Recognition of a folate cyclo-ligase by a helical minibinder

An arginine projects from a charged helix near the start of 5-formyltetrahydrofolate cyclo-ligase from Bacteroidales, with another arginine about a turn away on either side. Beside this basic ridge lies a hydrophobic patch, and an 88-residue minibinder is modelled across both. All structures and outcomes described here are computed predictions, untested by experiment.

Target sequence: MATKTDIRRDIRQLKRMLTDEQKAIAASKCFSRLEQCQEFIDADRILVYASLPDEISTDEFISRWYGRKQIFLPRVNGDDLDILPYRPGDTAEGAFGIDEPTGNECRDISEIDLVVVPAMAFDRRGNRLGRGRGFYDRLLHNATCPLIGAAYAIQIVEHIPAEPHDIKIPTIVTDEETIRIQQYGISNS

Starting binder sequence: MSKKPRLSLAEAERRLYAAAEAKDPAAVIDVIERNQGRAILIVIMRLISKFSRADRRRIFQRLGELNGVKVLSDEEADEEEERLAAYR

Here is the predicted structure of the unmutated complex.
Amino acid sequence: MATKTDIRRDIRQLKRMLTDEQKAIAASKCFSRLEQCQEFIDADRILVYASLPDEISTDEFISRWYGRKQIFLPRVNGDDLDILPYRPGDTAEGAFGIDEPTGNECRDISEIDLVVVPAMAFDRRGNRLGRGRGFYDRLLHNATCPLIGAAYAIQIVEHIPAEPHDIKIPTIVTDEETIRIQQYGISNS
Amino acid sequence: MSKKPRLSLAEAERRLYAAAEAKDPAAVIDVIERNQGRAILIVIMRLISKFSRADRRRIFQRLGELNGVKVLSDEEADEEEERLAAYR
Repeated sequence: MATKTDIRRDIRQLKRMLTDEQKAIAASKCFSRLEQCQEFIDADRILVYASLPDEISTDEFISRWYGRKQIFLPRVNGDDLDILPYRPGDTAEGAFGIDEPTGNECRDISEIDLVVVPAMAFDRRGNRLGRGRGFYDRLLHNATCPLIGAAYAIQIVEHIPAEPHDIKIPTIVTDEETIRIQQYGISNS
Repeated sequence: MSKKPRLSLAEAERRLYAAAEAKDPAAVIDVIERNQGRAILIVIMRLISKFSRADRRRIFQRLGELNGVKVLSDEEADEEEERLAAYR
């Protein structure tokens, strides 16, 4: 059984095998699938990650939907993530070279209609493997809105070691498919 | 160099599942030498956890050679992850 560390290392190696062209096509396919989900169609206020270089890119999705949906981005604040409105040109390069919202109009998770969630990996039981900092687990603890994971298809693994307090992600979109987890209880098969 | 016939995606996929069942990394390497598309990477990731750490490393090394991509050492991968995690 692979450890969380092993899974993260394997995923990192596989993502390096993707060319820039493959990444762009995958992002287009993934977010096209998201745009067909009823959860997205119904949502007005959408929290979406600002993609890191090794995440399936949100750049085109944000550009396409800004002004048509209310887009919110996360901003690191200590151990937590703040939720802030996205405004083109109103972001600044954060401490780590990533665009972050610069305003102080933080929103509560209860005001969000859909969260698009990044990961290092997902499995087909709705388990999510993050980078190990717990940001999304804490952010989403009280979320009642739909959650949709977004990842490259290569980030869907056979088994993620889950802990009892880990957030489950009921729907995952990739460049190859939409995965719907229909179970309310544990489905161990 | 590679004199073997190329494999269709369907045949490559079947052979990858058989290699995983047998825990045979050499069979995985044979497949990737004969079909190097993104679809193969997806299948490999579904199956890679069935292989030992050493066998996974061997498979990734061959993938890197075929794609002209440096395979990071465990230390280098951990360092890159720490750097990316700091962006959050």

The central arginine is the target's Arg12, flanked by Arg9 and Arg16. The binder's acidic helix 5 and the loop before it follow this ridge, while helices 3 and 4 cover target Leu14, Met17 and Ile154. The binder's tail reaches toward target Phe96 and Phe135. Each step edits the current lead, the best binder so far, which is initially the starting design.

Relative to the current lead, Ala77Trp is predicted to bind about the same. The alanine, on helix 5, only grazes target Arg12, whereas tryptophan lies against target Arg12, Gln13 and Arg16. Neighbouring contacts shift, and binder Glu80 stops packing against Arg12, so gains and losses may cancel. The edit is not kept.

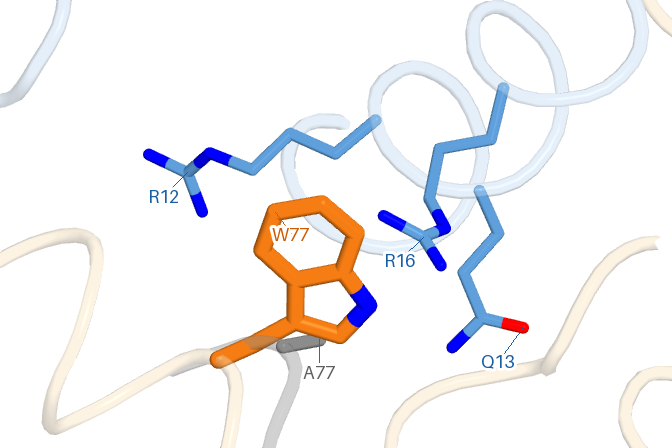
Ala77Trp, with the old side chain gray, the new one orange, and target Arg12, Gln13 and Arg16 blue. In every panel, a dashed line is a polar contact in that particular model; the discussion ignores those that don't recur across predictions.

Following Arg88Met, predicted binding is essentially unaltered. In the binder's tail, methionine keeps the arginine's contacts with target Leu52 and Phe135. It gives up a salt bridge to target Glu55 but also removes a positive charge beside target Arg131, which it now touches. The exchange appears even, and the lead retains Arg88.

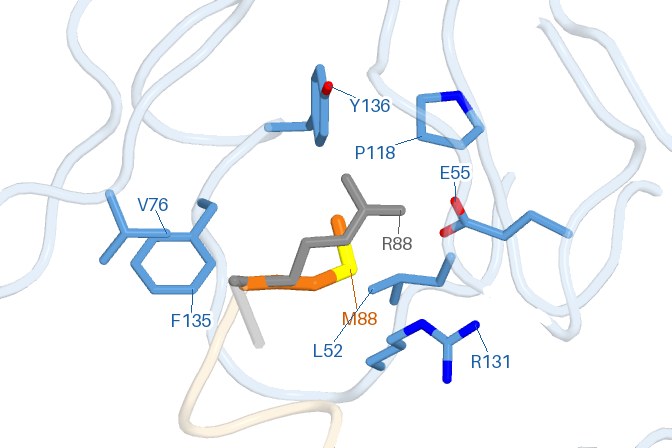
Arg88Met among target residues including Leu52, Glu55, Arg131 and Phe135.

Engineered into the current lead, Arg57Leu/Phe60Ala is expected to preserve binding. On helix 4, position 57 loses a marginal contact with target Gln13. Phe60 rests on target Asp10, Gln13 and Leu14, while alanine only brushes Gln13 and Met17. The contacts do not explain why losing the ring costs so little. Neither edit is carried forward.

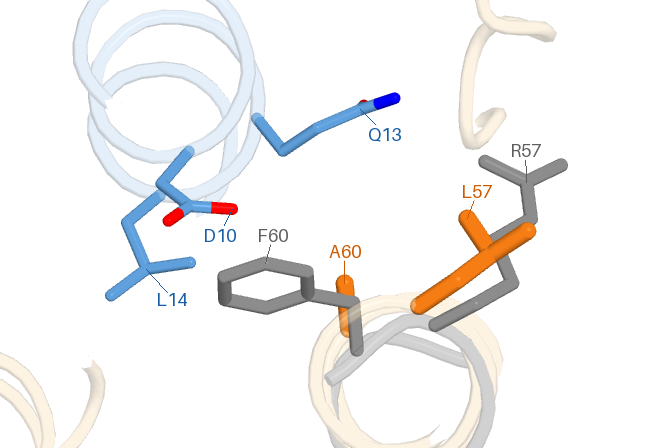
Arg57Leu/Phe60Ala beside target Asp10, Gln13 and Leu14.

For Asp74Asn/Glu81Ala, the direction of predicted binding is steeply downward. In the lead, these helix 5 acids form salt bridges, Asp74 with target Arg9 and Glu81 with target Arg12 and Arg131. The variant cannot be placed reliably on the target. Lost charge pairing is a likely cause, although this step cannot apportion it between the edits. Both are discarded.

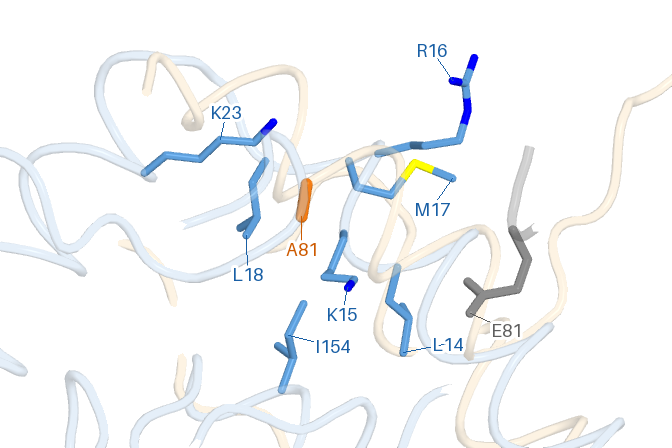
Glu81Ala, with the variant laid onto the earlier design's pose and target residues including Leu14, Arg16 and Met17 drawn.

Compared with the current lead, Leu72Phe/Glu80Gln is predicted to bind worse. At loop position 72, phenylalanine keeps both the backbone hydrogen bond to target Gln13 and the contact with target Arg16. On helix 5, Glu80 pairs with target Arg12, but glutamine finds no lasting partner. Either that uncompensated loss or the bulkier ring could be responsible, and the lead stands.

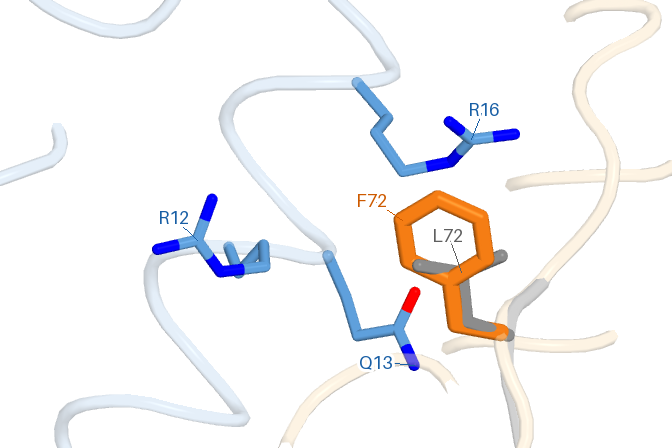
Leu72Phe beside target Arg12, Gln13 and Arg16.

After Arg56Phe, modelled binding is much as before. This helix 4 arginine forms salt bridges with target Asp6 and Asp10, whereas phenylalanine simply leans on Asp10. Binder Arg53 picks up a salt bridge to Asp10, which suggests that a neighbour can cover for the missing charge. The edit is not adopted.

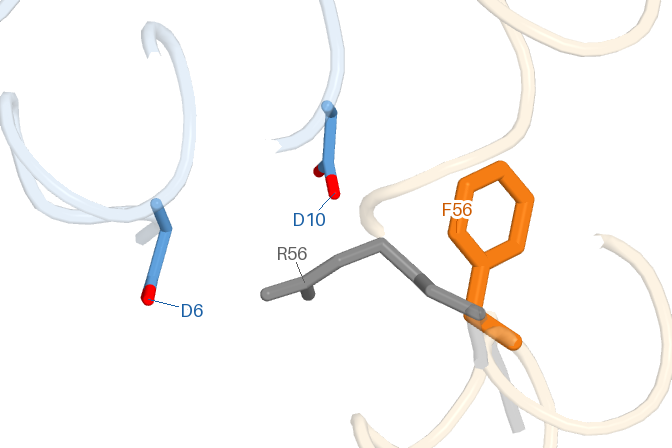
Arg56Phe beside target Asp6 and Asp10.

Introduced into the current lead, Glu81Lys is predicted to loosen binding greatly. A positive side chain replaces the helix 5 carboxylate that links target Arg12 and Arg131, and no dependable binding arrangement emerges. This single edit shows that position 81 matters in itself, presumably because attraction to the arginines becomes repulsion. The lead keeps its glutamate.

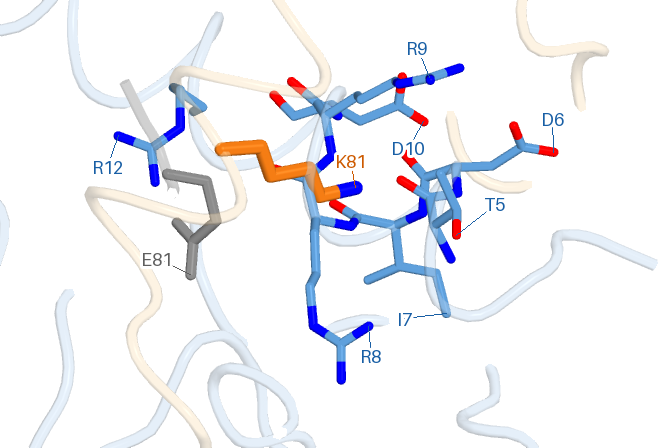
Glu81Lys, with the variant laid onto the earlier design's pose, near target Arg8, Arg9 and Arg12.

With Arg38Glu/Leu84Arg, predicted binding moves sharply downward. Arg38, on helix 3, touches target Leu18 and pairs with target Asp175 and Glu176, while Leu84, on helix 5, rests against target Asp54. The variant's placement is uncertain. Glutamate would plausibly repel the target's acids, but the new arginine may also contribute. The pair is dropped.

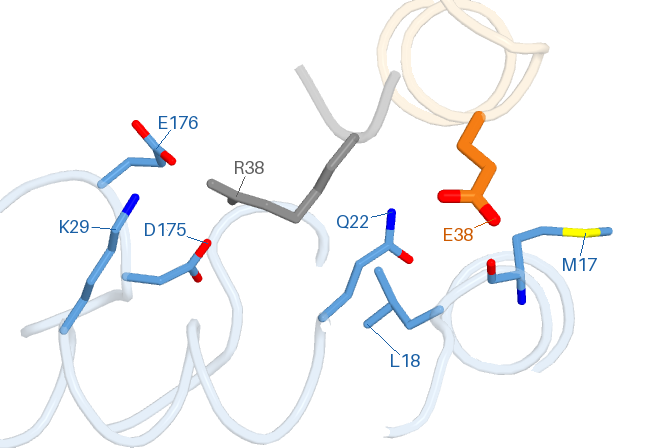
Arg38Glu, with the variant laid onto the earlier design's pose, near target Leu18, Lys29, Asp175 and Glu176.

Relative to the current lead, Ala77Ser/Glu80Met is predicted to bind better. On helix 5, serine forms a hydrogen bond to target Arg12, which alanine scarcely reaches. Methionine surrenders the glutamate's salt bridge to that arginine and only skims target Phe96, so the bridge is dispensable in this setting. The new hydrogen bond may compensate, though neither edit is tested alone. This variant becomes the current lead.

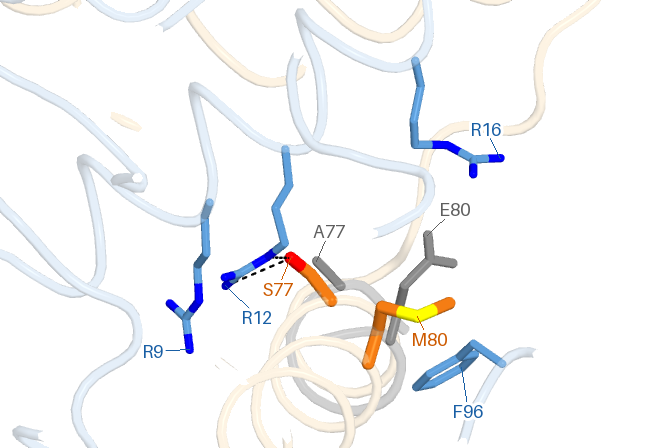
Ala77Ser/Glu80Met with target Arg9, Arg12, Arg16 and Phe96.

Following Asn67Glu/Ser77Arg, predicted binding is greatly reduced. In the lead, Asn67 on helix 4 lightly touches target Met17, and Ser77 hydrogen-bonds to target Arg12. The variant yields no trustworthy complex. Since tryptophan is tolerated at position 77 in the starting design, positive charge facing the ridge seems a likelier problem than bulk, though Glu67 may share the blame. Neither edit is kept.

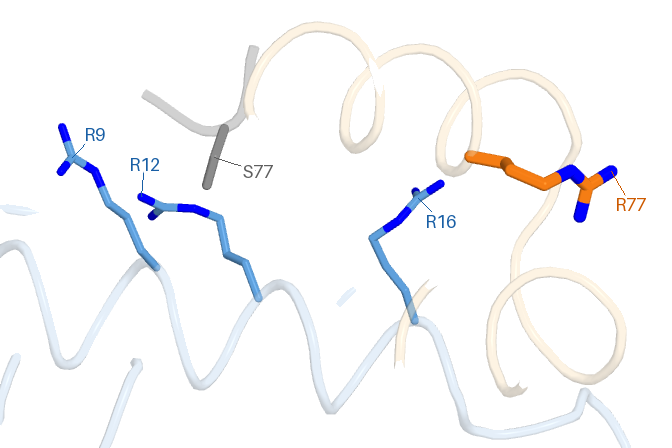
Ser77Arg, with the variant laid onto the earlier design's pose, beside target Arg9, Arg12 and Arg16.

Built into the current lead, Arg83Asp is expected to loosen binding. In this lead, Arg83 on helix 5 lies against target Phe96, which the shorter aspartate hardly reaches. Arginine's long chain and flat cationic head suit an aromatic ring, so losing that contact may explain the decline. Arg83 stays.

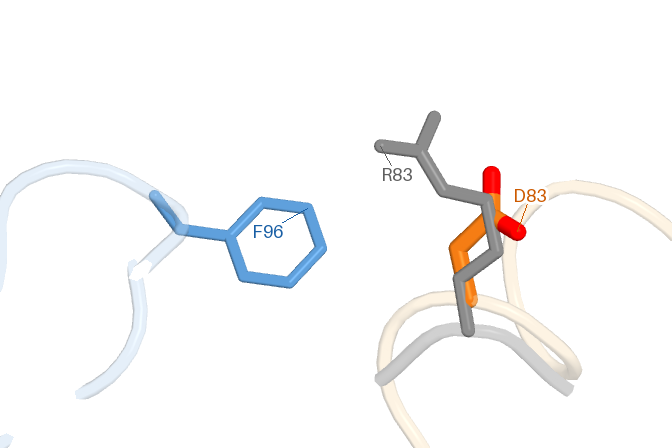
Arg83Asp beside target Phe96.

For Ile42Phe/Asp74Met, the computed direction of binding is strongly downward. Ile42, on helix 3, fits against target Ala153, Ile154 and Glu176, and Asp74 pairs with target Arg9. No reliable arrangement is found for the variant. The ring may crowd its site, and this is another severe decline involving removal of the acid at 74, but neither cause is isolated. The lead is unchanged.

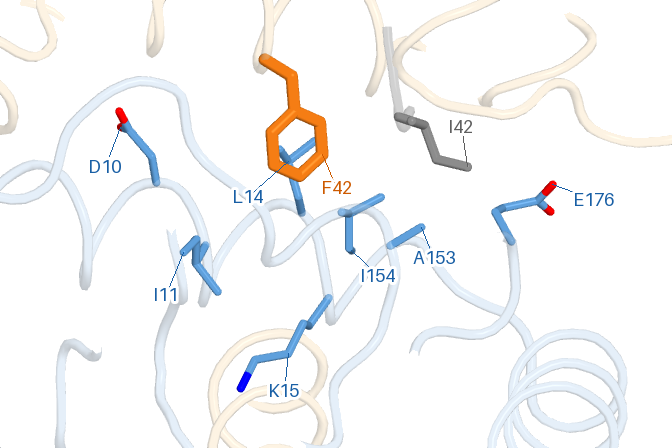
Ile42Phe, with the variant laid onto the earlier design's pose, near target Leu14, Ala153, Ile154 and Glu176.

Against the current lead, Val71Pro/Glu81Arg/Leu84Thr is expected to bind far worse. Loop position 71 has only glancing contacts before and after. Arg81 still touches target Arg12, but loses the glutamate's salt bridges and brings positive charge close to target Arg8. Position 84 trades its present contacts, target Leu52 and Phe96, for a hydrogen bond to target Arg131, and binder Ser77 loses its bond to Arg12. Charge reversal at 81 is the main suspect, given the lysine result. The edits are set aside.

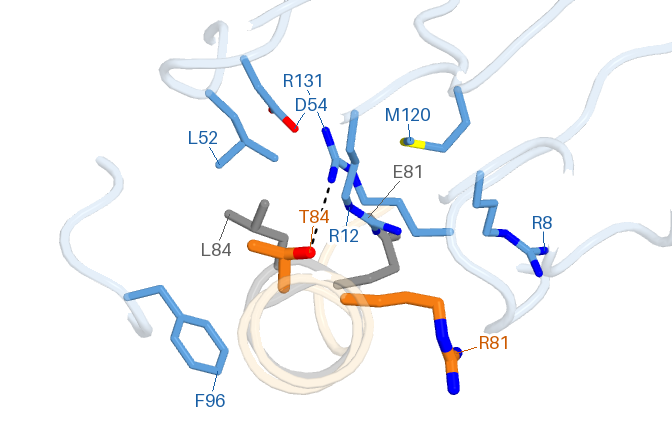
Glu81Arg/Leu84Thr among target residues including Arg8, Arg12, Leu52, Phe96 and Arg131.

Following Met45Gln, predicted binding is enhanced. On helix 3, glutamine keeps methionine's contacts with target Leu14, Ile154 and Val157, loses those with Asp10 and Ile11, and adds a hydrogen bond to the backbone of target Ile156. Binder Arg56 also loses its salt bridge to target Asp6. A somewhat more compact side chain may fit this patch better, with the hydrogen bond a possible help. Gln45 enters the current lead.

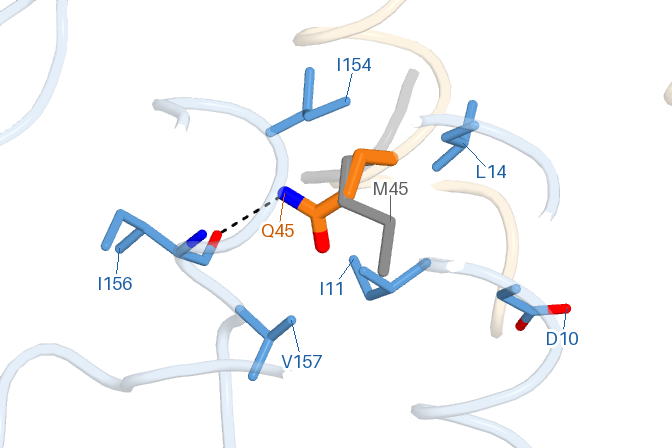
Met45Gln with target Asp10, Ile11, Leu14, Ile154, Ile156 and Val157.

Engineered into the current lead, Leu72Gly/Glu82Tyr/Arg88Trp is predicted to loosen binding severely. Binder Arg88 now nestles among target residues including Tyr49, Phe135 and Tyr136, pairing with Glu55 and hydrogen-bonding to Tyr136 and the Ala50 backbone. Binder Leu72 engages target Gln13 and Arg16, while Glu82 on helix 5 merely brushes target Arg133. The variant has no dependable placement. Tryptophan may fit poorly where flexible side chains are tolerated, or glycine may slacken the loop, but the effects cannot be separated. None is retained.

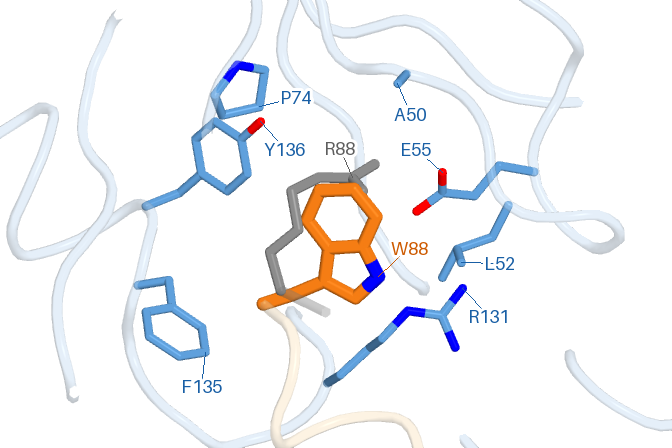
Arg88Trp among target residues including Ala50, Glu55, Phe135 and Tyr136.

With Leu41Arg/Glu82Gln, expected binding falls a long way. Leu41, on helix 3, rests on target Met17, and arginine replaces this packing with a hydrogen bond to the same residue's backbone. Binder Arg38 and Ile42 lose their respective contacts with target Leu18 and Ile154. Position 82 gives up only a faint touch on target Arg133, so disturbance of the hydrophobic patch is the likelier, though unproven, cause. The lead stands.

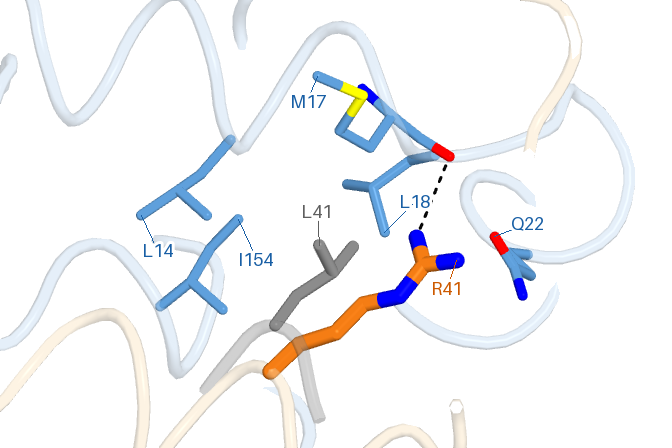
Leu41Arg with target Leu14, Met17, Leu18, Gln22 and Ile154.

Relative to the current lead, Gln45Pro/Glu81Asp/Ala85Gly is predicted to bind better. Proline still meets target Leu14, Ile154 and Val157 without the hydrogen bond to Ile156, so that bond appears optional. Aspartate preserves the salt bridges to target Arg12 and Arg131, and glycine, in the tail, relinquishes alanine's contacts with target Arg131 and Arg133. Elsewhere, binder Ile44, Arg56 and Asn67 gain contacts with target Leu14, Asp6 and Met17 respectively, while binder Arg38, Ile42 and Arg88 lose some packing. A small resettling of the interface may underlie the gain, which belongs to no single edit on this evidence. All are carried forward.

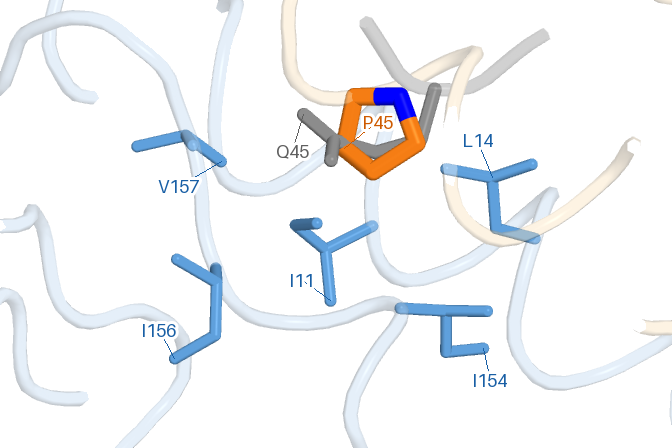
Gln45Pro with target Ile11, Leu14, Ile154, Ile156 and Val157.

This variant is the best design overall. It differs from the start by Met45Pro/Ala77Ser/Glu80Met/Glu81Asp/Ala85Gly and is predicted to bind far better, with a confidently modelled interface.

Final binder sequence: MSKKPRLSLAEAERRLYAAAEAKDPAAVIDVIERNQGRAILIVIPRLISKFSRADRRRIFQRLGELNGVKVLSDEESDEMDERLGAYR

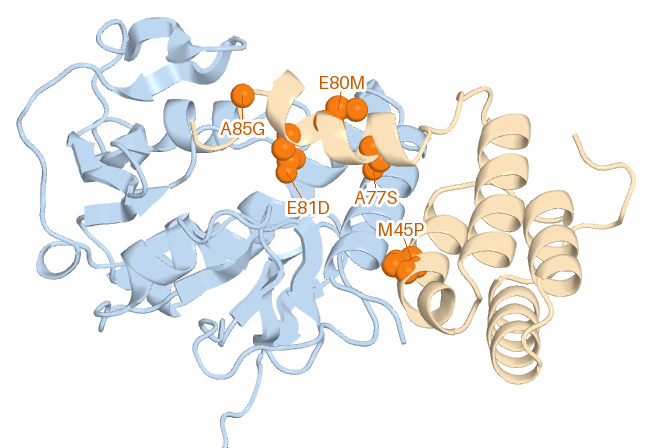
The whole final complex, with the target pale blue, the binder pale orange, and side chains that differ from the start as orange spheres.

The predictions favor, above all, an acidic binder helix along the target's arginines. Binder position 81 calls for a carboxylate, glutamate or aspartate, between target Arg12 and Arg131. Aspartate at 74, facing target Arg9, and a small hydrogen-bonding serine at 77 also appear favored, though that evidence comes from combined edits. At position 83, near target Phe96, arginine is preferred to aspartate.

On binder helix 3, the predictions favor a compact residue at 45 against target Leu14, Ile154 and Val157. More tentatively, they favor aliphatic side chains at 41 and 42 and arginine at 38, opposite target Asp175 and Glu176. Binder positions 56, 57 and 60 tolerate the substitutions tried, and 88 accepts methionine in the starting design. The clearest thing to avoid is positive charge at 81. Designs that put arginine at 77 or 41, reverse the charge at 38, remove the acid at 74, or combine glycine at 72 with tryptophan at 88 are also predicted to bind much more weakly, although each carries other edits too.